The target was a UTRA domain-containing protein from Gammaproteobacteria, and the sequence used may represent just one domain of it. Its binding site comprised the exposed edge of a β-strand and a neighboring surface of mixed hydrophobic and charged side chains.

Target sequence: MIKLERLRQIGGSNVSREEIWLPAARFAGLMSVDPEAFENLLYPFYESQCGQLVASARETLTVETADAPTAKALEIAQGAPVVNIERLALGYDGTPLEFRRTLGNAETFRYQVDIT

Starting minibinder sequence: SFGDKPEFEFDYEFEYDGKKRTATVKAYISKDGADLLLIVEEDGKKLVPEVTIKDKRLNSKKALIAVVAFLVWNALNN

All structures and binding outcomes described here were computational estimates, and none was measured.

In the starting complex, the binder's fourth strand ran alongside the target strand, making backbone hydrogen bonds with target Glu59 and Leu61. The binder's helix lay across target residues including Ile10, Val83, Ile85 and Phe109, and its C-terminal tail reached target Arg6, Arg8 and Arg100. Each design was made from, and compared with, the best one so far, called the current lead. Replacements always refer to binder residues.

## Design 1: Position 73

Trp73→Tyr, in the helix, was predicted to be harmless but no improvement. Tryptophan had rested against target Arg8, Ile10, Val15 and Phe109, whereas the smaller tyrosine reached only Ile10 and Val15. Binder Val51 also lost contact with target Leu61. A single aromatic ring apparently sufficed in this setting, and the starting design remained the current lead.

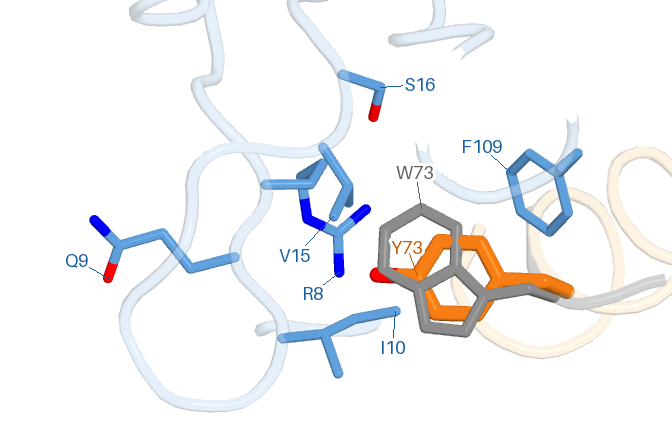
Trp73→Tyr near target Arg8, Ile10, Val15 and Phe109, with the old side chain gray, the new one orange and target residues blue, as in all the close-ups. Each close-up shows one of several predicted models, with close polar atoms joined by dashes; some don't hold up in repeat predictions, and the text doesn't count them.

## Design 2: Positions 12, 55 and 70

Tyr12→Trp in the first strand, Asp55→Leu in a loop and Phe70→Val in the helix were together computed to be strongly unfavorable. The complex could no longer be modelled reliably. Tyr12 had made no consistent target contact, Asp55 had touched target Val63, and Phe70 had covered a broad patch including target Val83, Ile85 and Phe109. Valine may have been too short for that patch, but the three effects could not be separated.

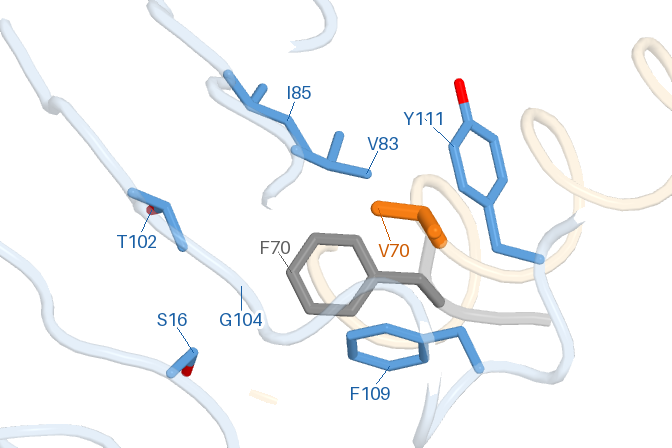
Phe70→Val with target Val83, Ile85, Thr102 and Phe109.

## Design 3: Position 71

The helix replacement Leu71→Phe came out far behind in the prediction. Leucine had lain against target Ile85, and with phenylalanine no dependable binding arrangement emerged. Both residues are hydrophobic, so shape was the likelier problem: a rigid ring may not have fitted the space that leucine occupied.

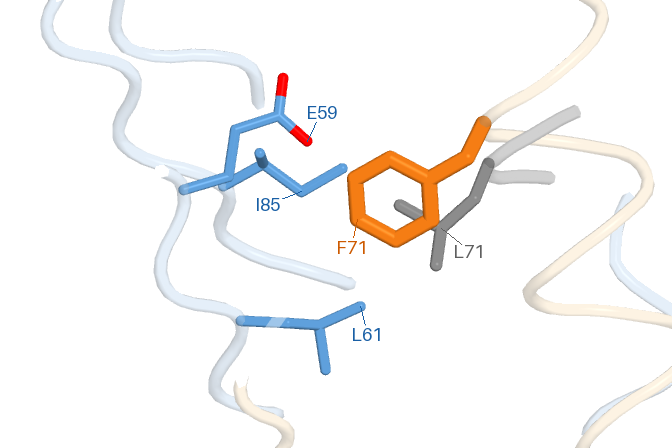
Leu71→Phe beside target Glu59, Leu61 and Ile85.

## Design 4: Position 51

Val51→Ile, in the fourth strand, was expected to hurt considerably. Valine had contacted target Glu59 and Leu61, but the isoleucine variant could not be placed on the target with any certainty. The addition of just one methylene group suggested that little spare room existed here, although no clash was demonstrated.

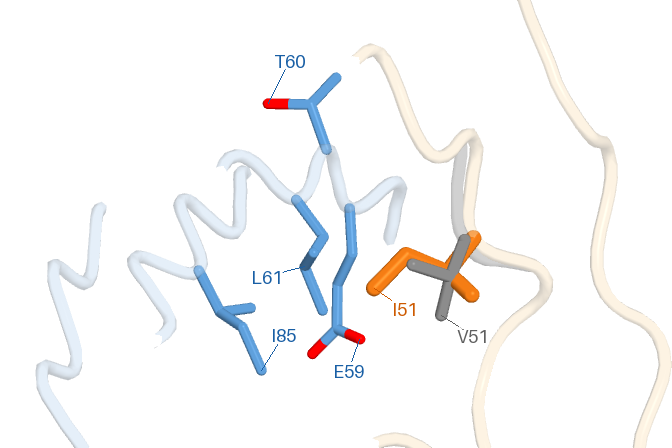
Val51→Ile near target Glu59, Leu61 and Ile85.

## Design 5: Position 57

The loop replacement Arg57→Val was predicted to be harmful. Arginine had only grazed target Val63, and valine made fuller contact with it, while binder Asn78 gained a hydrogen bond to target Arg100. However, binder Asp55 and Leu58 both lost Val63, and Val51 lost target Leu61. The new hydrophobic contact seemed to come at the expense of the surrounding loop's fit.

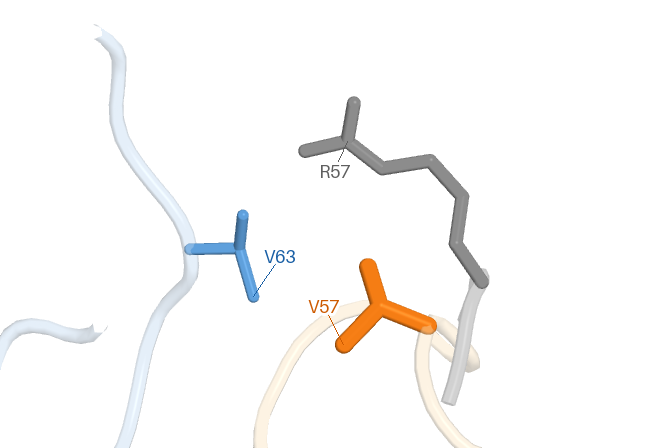
Arg57→Val next to target Val63.

## Design 6: Position 65

Ile65→Gln, in the helix, came out ahead in the prediction and gave a new lead. Isoleucine had no persistent partner on the target, whereas glutamine lightly touched target Arg110. Binder Leu71 also took up contact with target Leu61 as Val51 released it. A polar amide probably suited the neighborhood of an arginine better than a hydrocarbon did, though such a light contact was only a partial explanation.

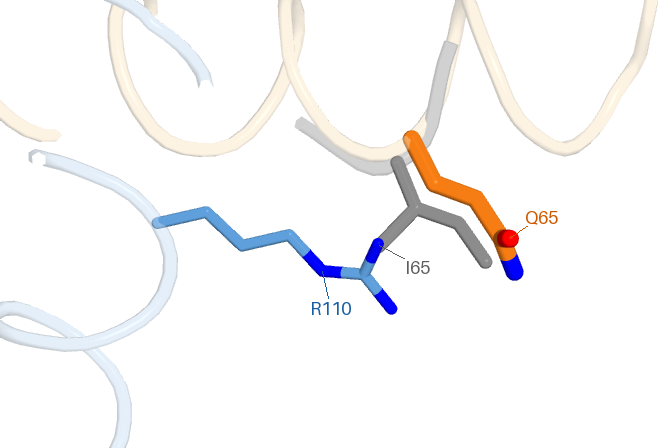
Ile65→Gln with target Arg110.

## Design 7: Positions 3, 8 and 52

Gly3→Leu in the N-terminal loop, Phe8→His in the first strand and Thr52→Val in the fourth were computed to be neutral as a group. Positions 3 and 8 had no lasting target contact before or after. Valine kept threonine's hydrogen bonds to target Glu59 and Leu61, since these belonged to the backbone and needed no hydroxyl group. Binder Pro49 lost target Arg58 and Leu71 lost target Leu61, with no evident net cost. The current lead was retained.

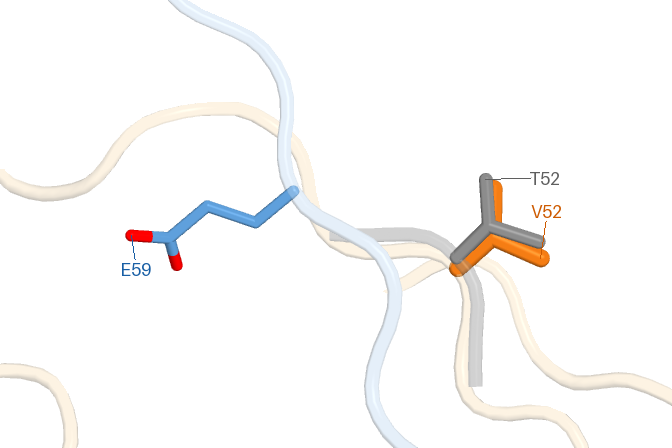
Thr52→Val beside target Glu59.

## Design 8: Position 49

Pro49→Glu, in the fourth strand, was expected to hurt. Proline had nestled against target Ala57, Arg58 and Glu59. Glutamate kept the Ala57 contact and formed a salt bridge with target Arg87, but it also brought a negative charge close to Glu59. Binder Asn78 lost its backbone hydrogen bond to target Arg6 as well. In this background, the salt bridge apparently failed to offset the repulsion and lost contacts.

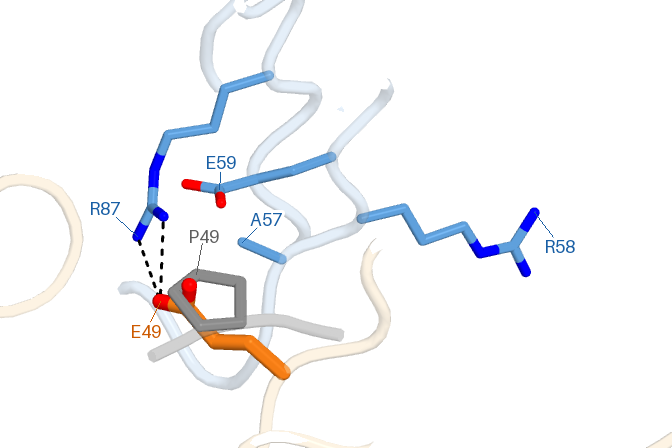
Pro49→Glu among target Ala57, Arg58, Glu59 and Arg87.

## Design 9: Positions 12, 52 and 74

Combining Tyr12→Phe in the first strand, Thr52→Val in the fourth and Asn74→Thr in the helix was computed to be unfavorable. Position 12 stayed clear of the target, and position 52 again kept its backbone bonds. Asn74 had brushed target Glu18, Glu59, Arg87 and Thr102, of which threonine reached only Glu18 and Arg87. Binder Asn78 exchanged its backbone bond to target Arg100 for a side-chain one, and Pro49 lost target Arg58. The earlier tolerance of Val52 cast suspicion on the other two replacements without isolating either.

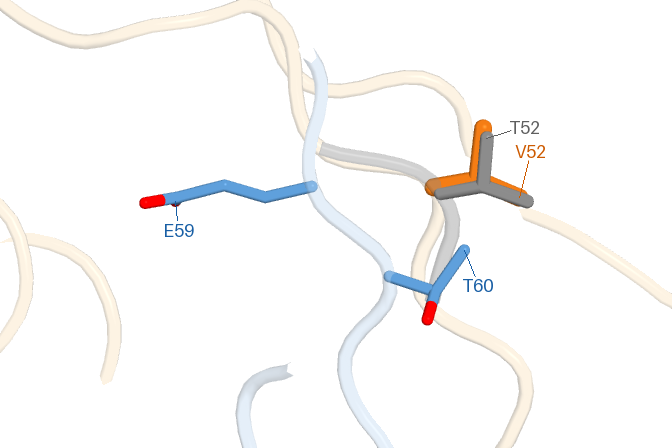
Thr52→Val alongside target Glu59 and Thr60.

## Design 10: Positions 12, 53 and 57

Tyr12→Trp in the first strand, Ile53→Met in the fourth and Arg57→Lys in the following loop were jointly predicted to be very harmful. Trp12 found no regular partner, methionine preserved isoleucine's contact with target Leu61, and lysine gave up arginine's marginal contact with target Val63. Binder Val51 even regained Leu61, and Lys54 reached target Thr62. These modest changes did not account for so large a decline.

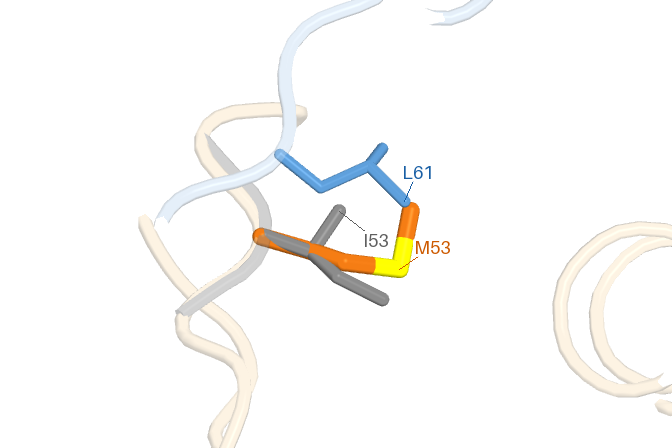
Ile53→Met against target Leu61.

## Design 11: Position 55

With Asp55→Val in the loop after the fourth strand, the design fell far behind in the prediction. Aspartate had touched target Val63, but valine made no sustained target contact. Binder Lys54 moved from target Thr60 to Thr62, and Ala66 pressed more closely on target Arg110. Aspartate often stabilizes turns, so a hydrophobic substitute may have disturbed the loop's shape. The leucine tried here in Design 2 was consistent with that reading.

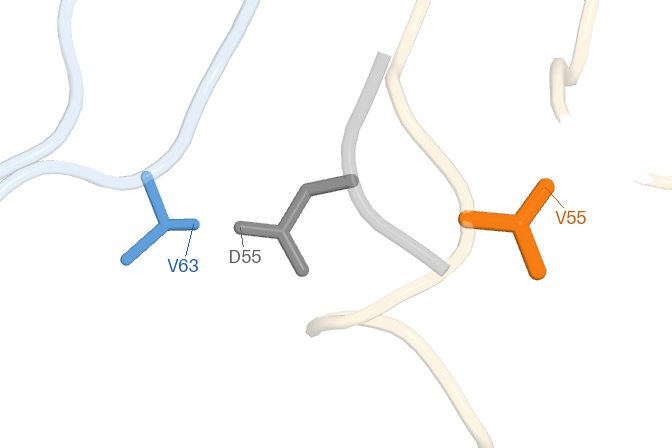
Asp55→Val near target Val63.

## Design 12: Position 58

Leu58→Ile, in the same loop, was predicted to be harmless, without displacing the current lead. Both isomers lay against target Val63, and the other contacts were unchanged. This spot seemed to accept either branching pattern in a hydrophobic side chain of that size.

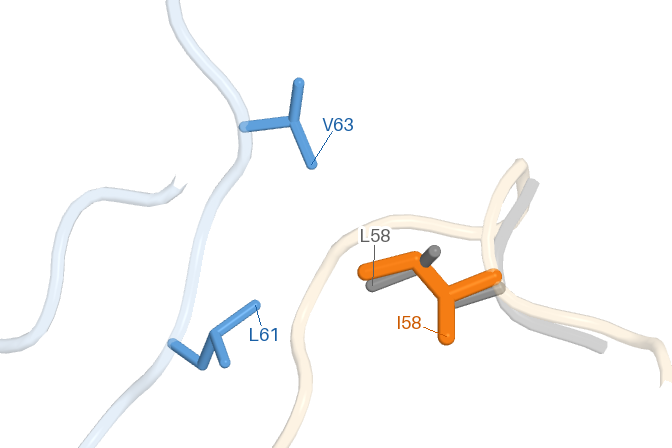
Leu58→Ile with target Leu61 and Val63.

## Design 13: Position 70

The helix replacement Phe70→Arg was expected neither to help nor to hurt, and it was not kept. Arginine retained phenylalanine's contacts with target Val83, Ile85, Gly104 and Phe109. It lost target Ser16 and Thr102 but hydrogen-bonded to the backbone of target Val15 and Asn105. Binder Leu71 lost target Leu61, and Trp73 lost Val15. An aromatic ring was evidently dispensable, perhaps because arginine's long stem covered the hydrophobic patch while its tip found polar partners.

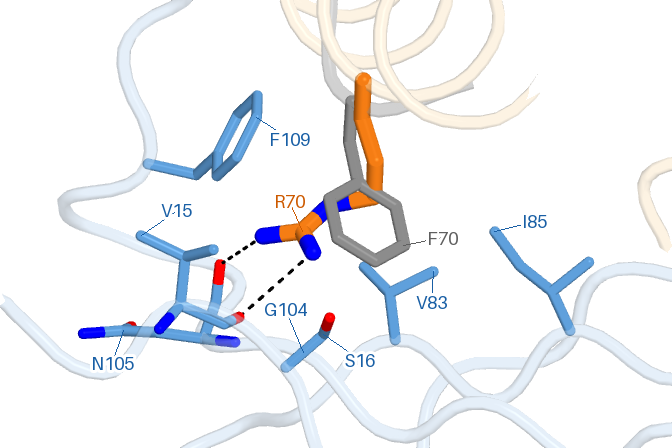
Phe70→Arg surrounded by target Val15, Val83, Ile85, Asn105 and Phe109.

## Design 14: Position 76

Leu76→Trp, near the end of the helix, was computed to be unfavorable. The large indole made only the same glancing contact with target Leu41 that leucine had. Meanwhile, binder Leu71 lost target Leu61 and Ile85, and Phe70 lost target Ser16. The extra bulk may have altered how the helix sat on the target.

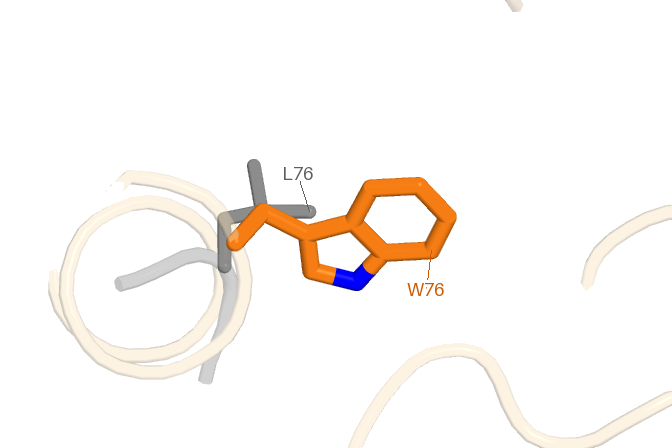
Leu76→Trp, with no target residue near enough to be drawn.

## Design 15: Positions 49, 66 and 70

Pro49→Glu in the fourth strand, together with Ala66→Gly and Phe70→Gln in the helix, was predicted to be helpful, and all three were carried forward. As before, Glu49 touched target Ala57 and formed a salt bridge with Arg87 while lying near the like-charged Glu59. Ala66 had skimmed target Ala106, Glu107 and Arg110, whereas glycine skimmed Phe109 and Arg110. Gln70 kept only target Val83 and Phe109 from phenylalanine's patch, and binder Trp73 lost target Val15.

The strand pairing also lengthened: binder Val48 and Glu50 formed backbone hydrogen bonds with target Ala57, and Leu47 met target Ser56. Proline lacks a backbone NH and restricts strand geometry, so its removal may have permitted this extension. Yet Pro49→Glu alone had been predicted to hurt. The smaller helix residues perhaps let the binder settle differently, and the gain could be credited only to the combination.

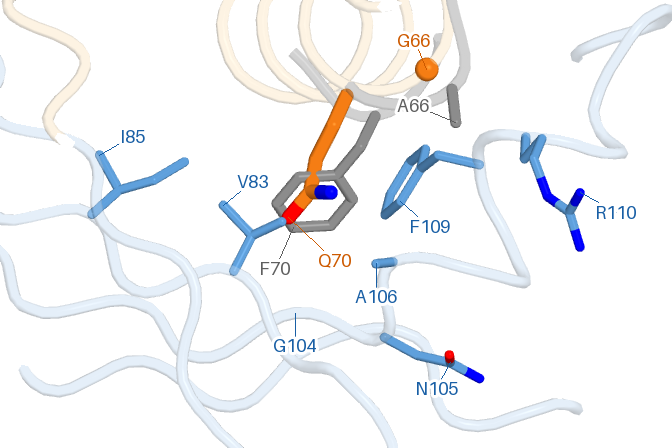
Phe70→Gln and Ala66→Gly near target Val83, Ala106, Phe109 and Arg110.

## Design 16: Position 73 again

Applied to the new lead, Trp73→Tyr in the helix came out behind in the prediction. Tyrosine kept target Ile10 and Phe109 but lost Arg8, and the binder shifted on the target. Binder Asn74 gained a hydrogen bond to target Glu59 and contact with Ile85, and Asn77 gained a hydrogen bond to Arg8. However, Leu47 left target Ser56, while Val48 and Glu49 lost their hold on target Ala57. A replacement tolerated in Design 1 thus appeared costly once there was an extended strand pairing to disrupt.

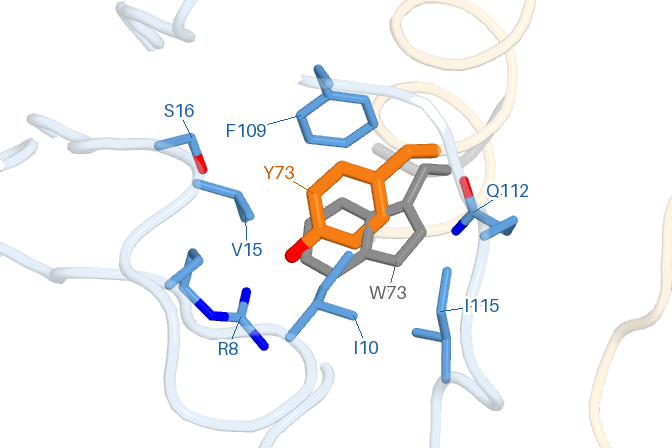
Trp73→Tyr with target Arg8, Ile10, Val15 and Phe109.

## Design 17: Positions 15, 45 and 51

Glu15→Tyr in the first strand, with Lys45→Asn and Val51→His in the fourth, was expected to hurt. Tyr15 made a faint new contact with target Thr116, and Asn45 abandoned lysine's slight contact with target Glu47. Histidine lay against target Glu59, as valine had, and added a hydrogen bond to it. Binder Asn78 gained bonds to target Tyr43 and Arg100, but Gln70 lost target Val83. Added hydrogen bonds therefore did not ensure a better prediction. Crowding at position 51 would agree with Design 4, although the cause was not isolated.

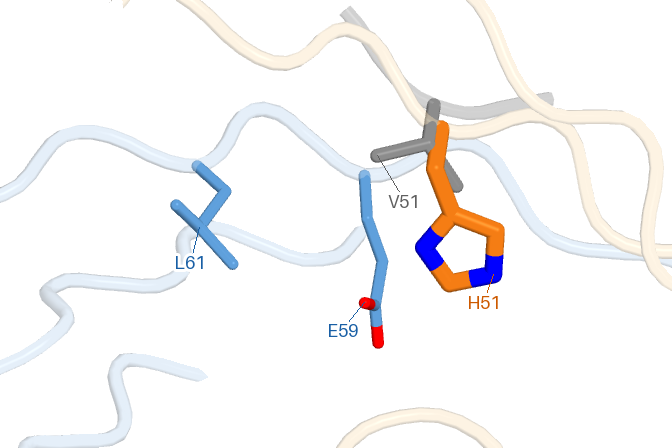
Val51→His beside target Glu59 and Leu61.

## Design 18: Position 48

Val48→Ile, in the fourth strand, was computed to be favorable and was kept. Isoleucine preserved valine's backbone pairing with target Ala57 and extended it to Ala55. Binder Tyr12 also reached target Val113, Val68 reached Ile115, and Gln70 reached Gly104. Because the new bonding at position 48 involved the backbone, the larger side chain probably acted indirectly, by steadying the strand.

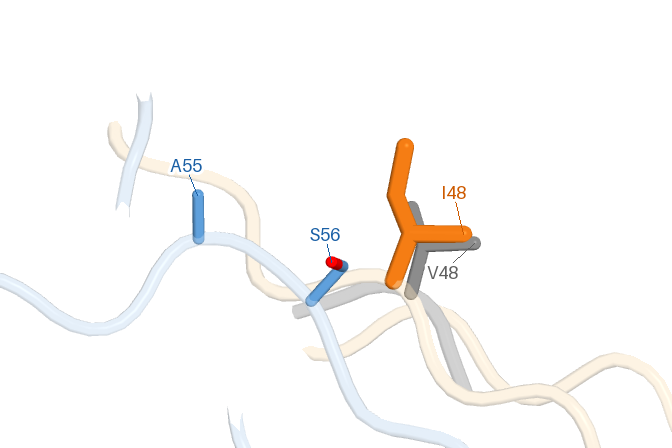
Val48→Ile near target Ala55 and Ser56.

## What the target favored

Design 18 was the best overall and came out far ahead of the start in the prediction. It carried Val48→Ile, Pro49→Glu, Ile65→Gln, Ala66→Gly and Phe70→Gln.

Final minibinder sequence: SFGDKPEFEFDYEFEYDGKKRTATVKAYISKDGADLLLIVEEDGKKLIEEVTIKDKRLNSKKALQGVVAQLVWNALNN

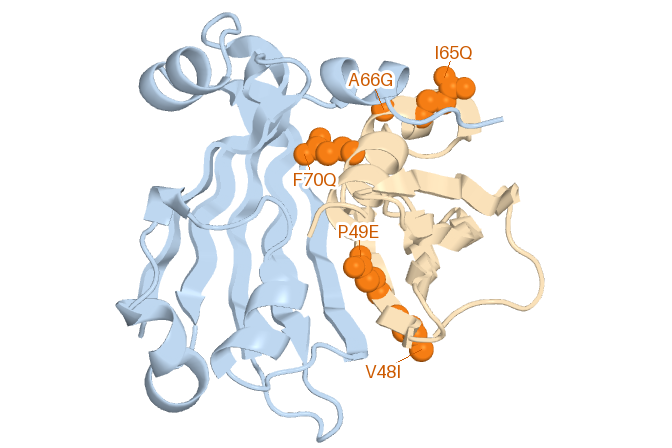
The whole final complex, with the target pale blue, the binder pale orange and side chains that differ from the start shown as orange spheres.

The predictions favored, above all, a long strand pairing, with the backbone of binder residues 48, 50, 52 and 54 bonded along target Ala55 to Leu61. Isoleucine suited position 48, and position 52 accepted threonine or valine. Glu49, facing target Arg87, was favored only in company with Gly66 and Gln70.

In the helix, the preferred arrangement placed leucine at 71 against target Leu61 and Ile85, and tryptophan at 73 against Arg8, Ile10 and Phe109. Position 70 accommodated long polar side chains as well as phenylalanine. Glutamine suited position 65, where it hydrogen-bonded to target Arg110 in the final model. Binder Tyr12, Val68 and Val72 covered target Val113 and Ile115, and the backbone of Asn77 and Asn78 engaged target Arg6, Arg8 and Arg100.

The predictions argued against enlarging binder Val51, Leu71 or Leu76, against substituting valine for Asp55 or Arg57, and against any replacement whose new contacts came at the cost of the extended strand pairing.